The target was a PPOX class F420-dependent oxidoreductase from Nocardioides zeae, possibly represented by a single domain. Its site combined a helical stretch rich in leucine and arginine with neighbouring strands and loops. All structures and binding effects described here were predicted by computation, and none was measured.

Target sequence: MAPTTPASPPVADEKYVVLTTFTKDGRPKPTPVWIVPFEGAAAVWTVRDSWKVKRVRASGRVQVQGSDVRGKRTHGPTYAGVGRLLDDETSARVAREVVRKYGLFGRLTVLGSRLRRGGAGTVGILLEVERAEG

Starting binder, a 91-residue minibinder: SEIEDAEDLEDLIERLFADDLREVFELEERGEKGEEARRALGEMVEAIFEAMLAFLQQLAENSTNPKEKREIEELIEEIRAMMNIFDASDD

Helices 1 and 2 of the binder lay against the target's helical stretch, while helix 3 reached the strands and loops. Each mutant was compared with the parent sequence, meaning the best design up to that point.

The substitution R38->G in binder helix 2 left predicted binding about the same. The arginine had rested on target L115, which glycine only grazed, while binder L41 gained contact with target L111. The long side chain thus seemed dispensable, but the parent sequence was retained.

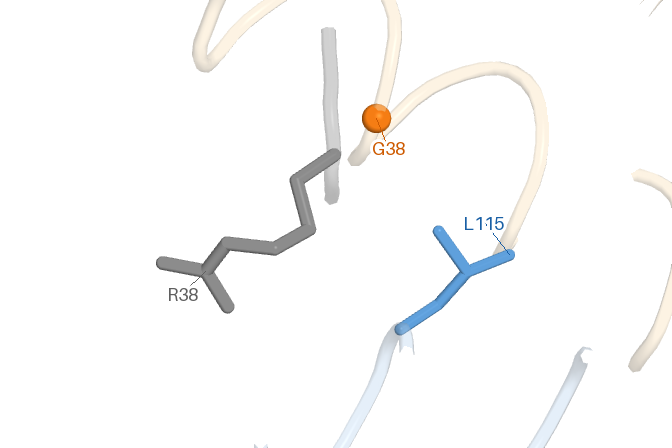
R38->G beside target L115, with the old side chain in gray, the new one in orange and target residues in blue. In every panel, a dashed line is a polar contact in that particular model; the discussion ignores those that don't recur across predictions.

The mutant E10->S/E78->D/A88->I was a poorer predicted binder and could not be placed reliably. Binder E10 and E78 had both formed salt bridges with target K15, whereas A88 had no stable contact. Removing one charge and shortening the other may have weakened that pairing, although no single substitution could be blamed.

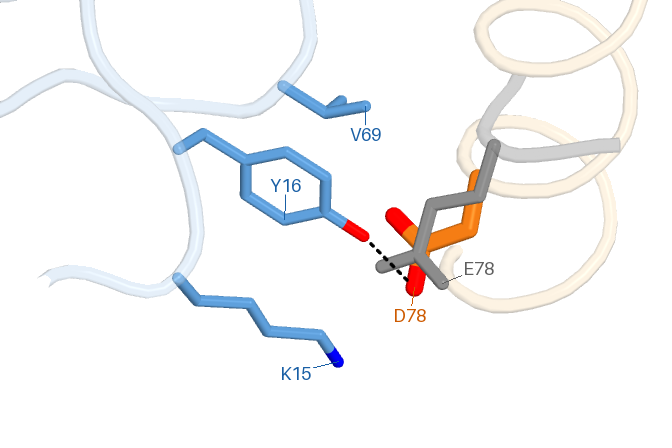
E78->D with target K15, Y16 and V69.

With F25->L/V45->I/F49->Y, predicted binding was much weaker, and the binding mode became uncertain. All three original residues, from helices 1 and 2, had packed against target L108. Changing their size and polarity together probably spoiled a close hydrophobic fit.

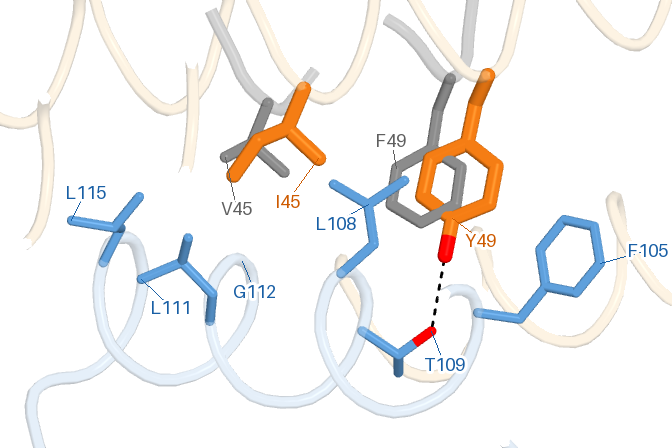
V45->I and F49->Y near target F105, L108, T109, L111, G112 and L115.

E78->K in helix 3 was disfavored by the calculation and yielded no dependable complex. The glutamate had paired with target K15 and both hydrogen-bonded to and packed against Y16. Reversing its charge would remove the salt bridge and probably repel K15.

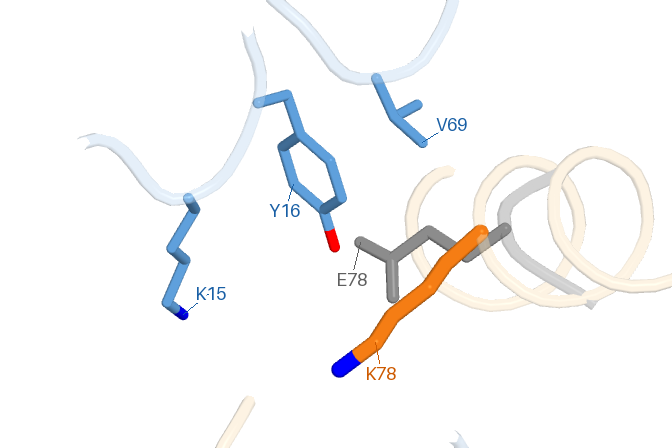
E78->K with target K15, Y16 and V69.

F25->S was predicted to impair binding severely, leaving the binder's position unresolved. The phenyl ring on helix 1 had covered target R107, L108 and L111. A small, polar serine could hardly replace that nonpolar surface.

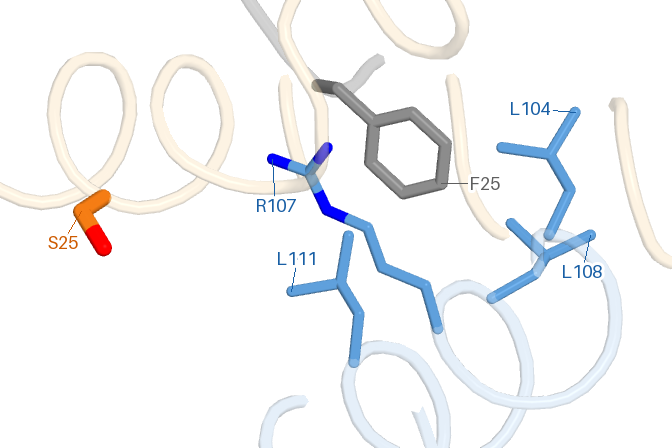
F25->S, with the mutant laid onto the earlier pose, beside target L104, R107, L108 and L111.

The mutant M82->A was an essentially equivalent predicted binder and was not adopted. Methionine on helix 3 had reached target W34, F105 and T109, while alanine kept only W34. Binder I13 and M52 also lost F105, but new contacts may have compensated: binder L21, I79 and I85 met target L104, F105 and W34, respectively.

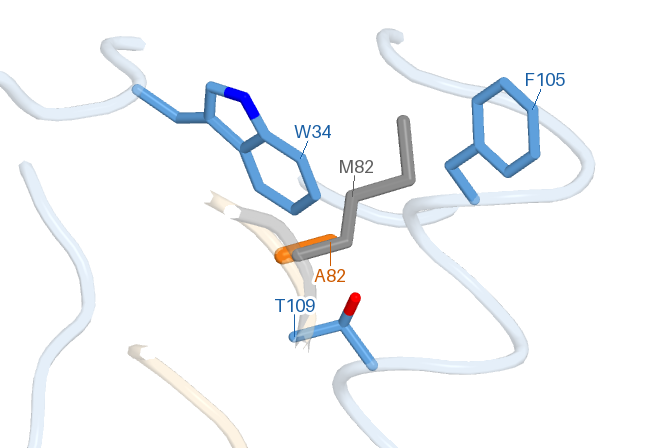
M82->A with target W34, F105 and T109.

On substitution F25->Y, the modelled interface deteriorated and no trustworthy arrangement emerged. Tyrosine preserved the ring that had lain on target R107, L108 and L111 but added a hydroxyl, which may have been too bulky or too polar for this patch.

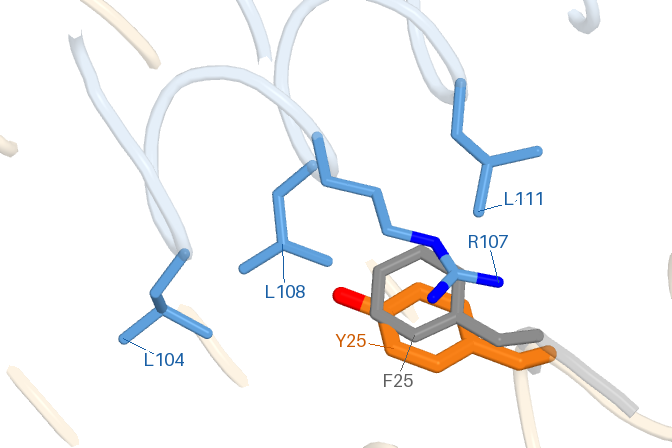
F25->Y with target L104, R107, L108 and L111.

L41->I in helix 2 gave weaker predicted binding, without a well-defined complex. Leucine had packed against target L115. Isoleucine is equally large but branches nearer the backbone, so the loss may have reflected side-chain shape or a lower preference for helices.

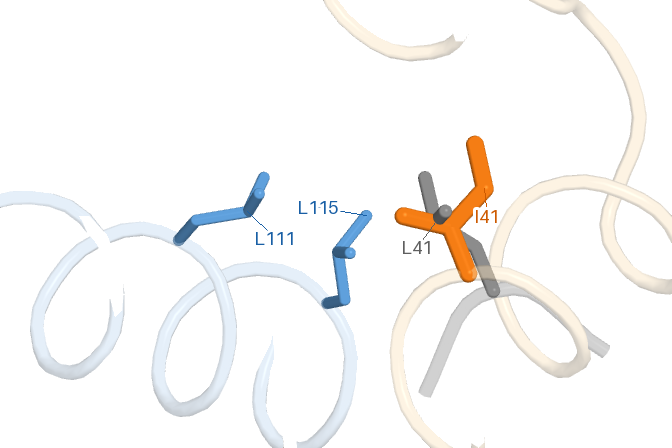
L41->I with target L111 and L115.

With I85->F in helix 3, the modelled interface improved. Isoleucine had touched target W45 and T109; phenylalanine kept T109 and exchanged W45 for V47 and S113. The larger ring apparently spanned the space between the target's strand and helix more effectively. This mutant became the parent sequence.

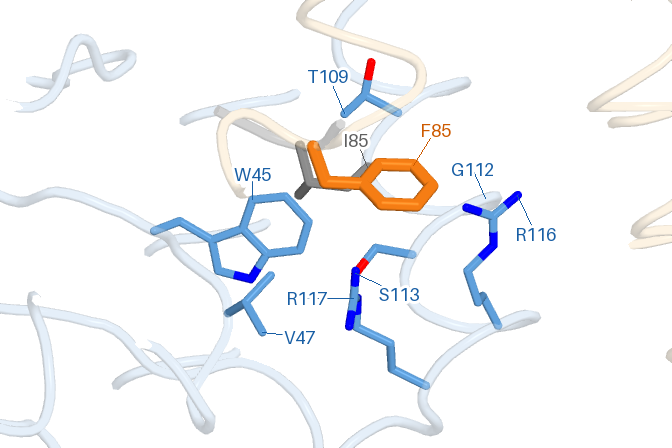
I85->F among target W45, V47, T109, G112, S113, R116 and R117.

F25->Y/E74->K/S89->G was predicted to impair binding. Binder F25 had contacted target L104, R107, L108 and L111, but tyrosine retained only R107. Binder E14 also lost L104, although L75 and I79 gained target F105. Positions 74 and 89 made no stable contact before or after, so the tyrosine was the likeliest cause, in keeping with its effect alone.

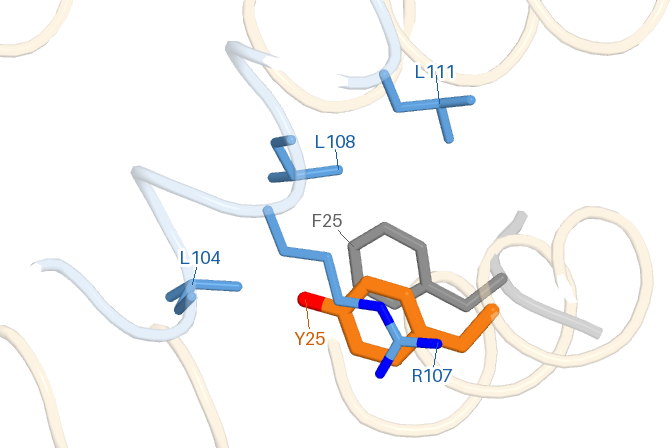
F25->Y with target L104, R107, L108 and L111.

The mutant E14->A/F86->V/A88->E was a much better predicted binder, and it sat in a shifted pose. Binder F86 had packed on target Y16, P32, V33, W34 and V69, whereas valine lay against T109 and G112. Binder E88, in the terminal loop, and F85 gained backbone hydrogen bonds to target R117, while A14 on helix 1 kept little of the former contact with target L104.

Elsewhere, binder L75 and I79 gained target F105, E77 lost its packing on R70, and D91 lost a salt bridge with R55. The smaller residue at 86 may have let helix 3 settle against the target helix, but the substitutions were not tested separately. All three were carried into the parent sequence.

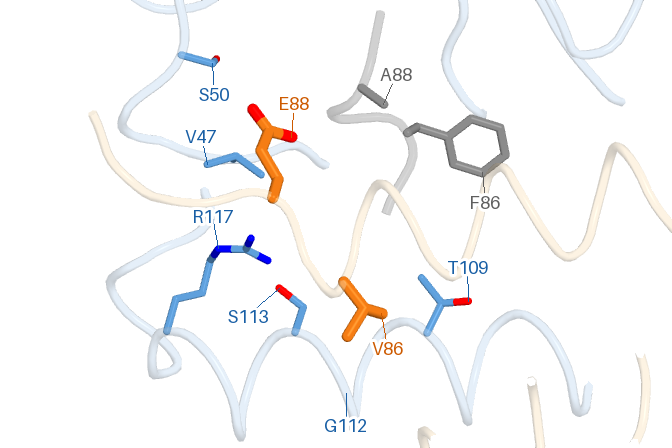
F86->V and A88->E, with the old binder laid onto the new pose, near target V47, S50, T109, G112, S113 and R117.

For E78->G, predicted binding was weaker. The salt bridge with target K15 and the hydrogen bond and packing with Y16 disappeared, leaving a marginal contact with V69. Binder E77 regained its packing on target R70, but this apparently could not make up for the missing carboxylate. Glycine may also have loosened the helix.

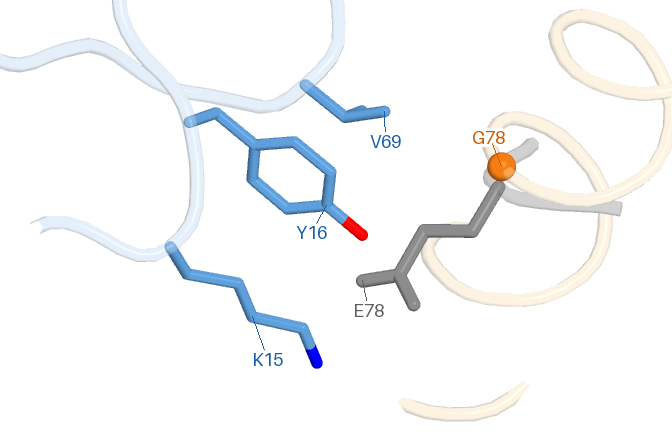
E78->G with target K15, Y16 and V69.

A81->F in helix 3 was favored by the calculation. Alanine had scarcely reached target V69, whereas phenylalanine packed against Y16, V33, W34 and V69, largely the patch that binder F86 had vacated. Refilling this aromatic, nonpolar surface plausibly explained the gain. Binder D91 also hydrogen-bonded to the backbone of target W51 and K52 and recovered its salt bridge with R55, while L21 lost target L104. The substitution joined the parent sequence.

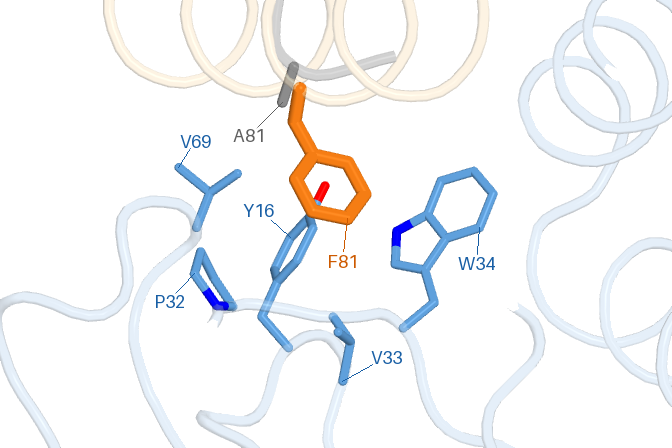
A81->F with target Y16, P32, V33, W34 and V69.

R38->Q/G42->M/V45->I, all in helix 2, made little difference to predicted binding. Q38 and I45 kept their predecessors' contacts, and M42 reached target G112, L115 and R116, where glycine had only skimmed L115. Binder E46 gained a salt bridge with R116, and L41 met L111. Losses may have offset these gains: binder F25 left L111, I79 left F105, and D87 lost a backbone hydrogen bond to R116. The parent sequence stayed unchanged.

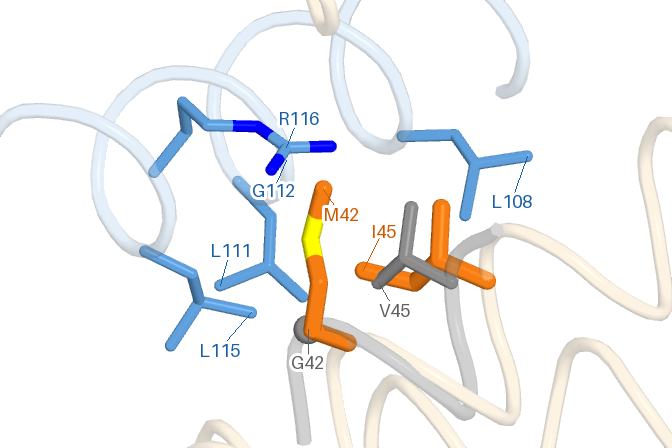
V45->I and G42->M near target L108, L111, G112, L115 and R116.

F25->Y, made on this parent sequence, was strongly disfavored by the calculation. The pose shifted, and the ring left target R107, L108 and L111 for R114. Binder E10 lost target K15 and F105, and I13 also lost F105, despite new contacts by binder V24, E46 and F85. Once more, the patch appeared unable to accommodate the hydroxyl.

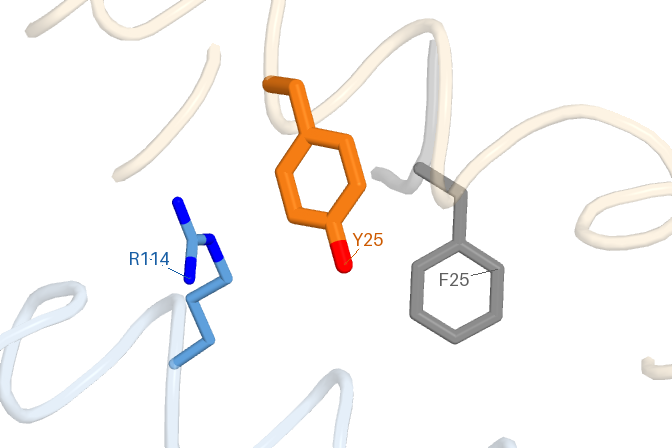
F25->Y beside target R114, with the old binder laid onto the new pose.

With E78->D, the modelled interface neither improved nor deteriorated appreciably, and glutamate was kept. Aspartate preserved the salt bridge with target K15 and the interactions with Y16, losing only V69. Together with the lysine and glycine mutants, this suggested that the carboxylate mattered more than its reach. It also hinted that E10->S or A88->I had caused the earlier loss that included E78->D, although the parent sequence had since changed.

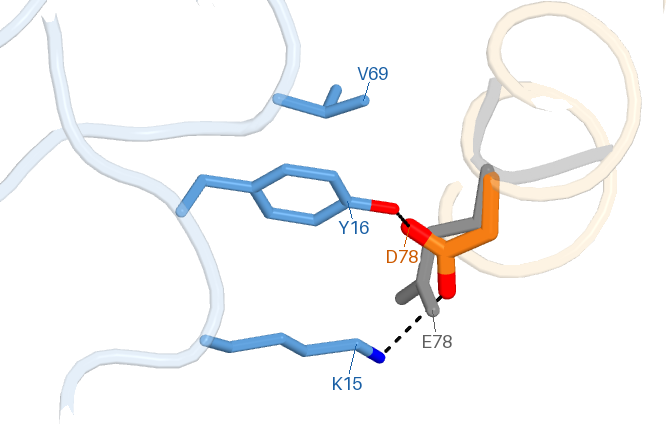
E78->D with target K15, Y16 and V69.

V24->I in helix 1 had no clear effect on predicted binding and was not retained. Both residues stayed at the fringe of target L108 and L111, so the extra carbon added little directly. Binder L21, I48 and E88 gained packing contacts, while V45 lost target L108 and D87 lost its backbone hydrogen bond to R116.

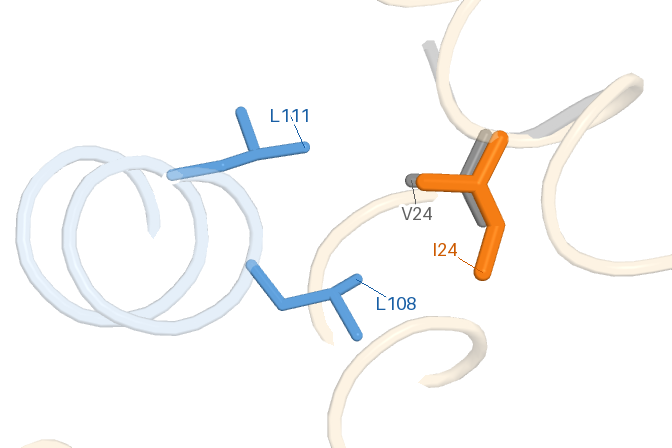
V24->I with target L108 and L111.

The best design overall carried E14->A/A81->F/I85->F/F86->V/A88->E. It was a much better predicted binder than the starting design, and its interface was modelled with confidence.

Final binder sequence: SEIEDAEDLEDLIARLFADDLREVFELEERGEKGEEARRALGEMVEAIFEAMLAFLQQLAENSTNPKEKREIEELIEEIRFMMNFVDESDD

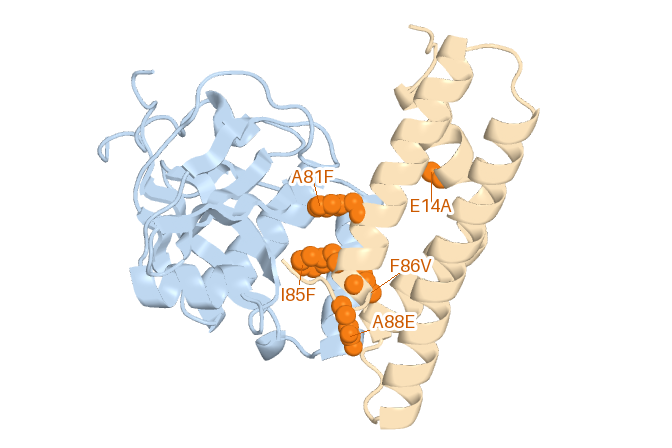
The final complex, with the target in pale blue, the binder in pale orange and side chains that differ from the start as orange spheres.

The predictions favored a binder that covered the target's nonpolar helical face and extended aromatic rings toward its strands. At binder position 25, phenylalanine was preferred against target R107, L108 and L111, supported by nonpolar L21, V45 and F49 around L108; at 41, leucine was preferred against L115. On helix 3, phenylalanines at 81 and 85 suited the patches around target Y16 and W34 and around V47 and T109. The smaller V86 was favored together with A14 and E88, although their individual contributions remained unknown.

Around this core, the calculations favored an acidic residue at binder position 78, facing target K15 and Y16. Other acidic residues paired with target K15, R107, R70, R116, K52 and R55 in the final model, though their separate value was not established. Binder positions 24, 38, 42 and 82 tolerated the substitutions tried, without predicted gain. The changes to avoid were serine or tyrosine at 25, isoleucine at 41, and loss or reversal of the charge at 78.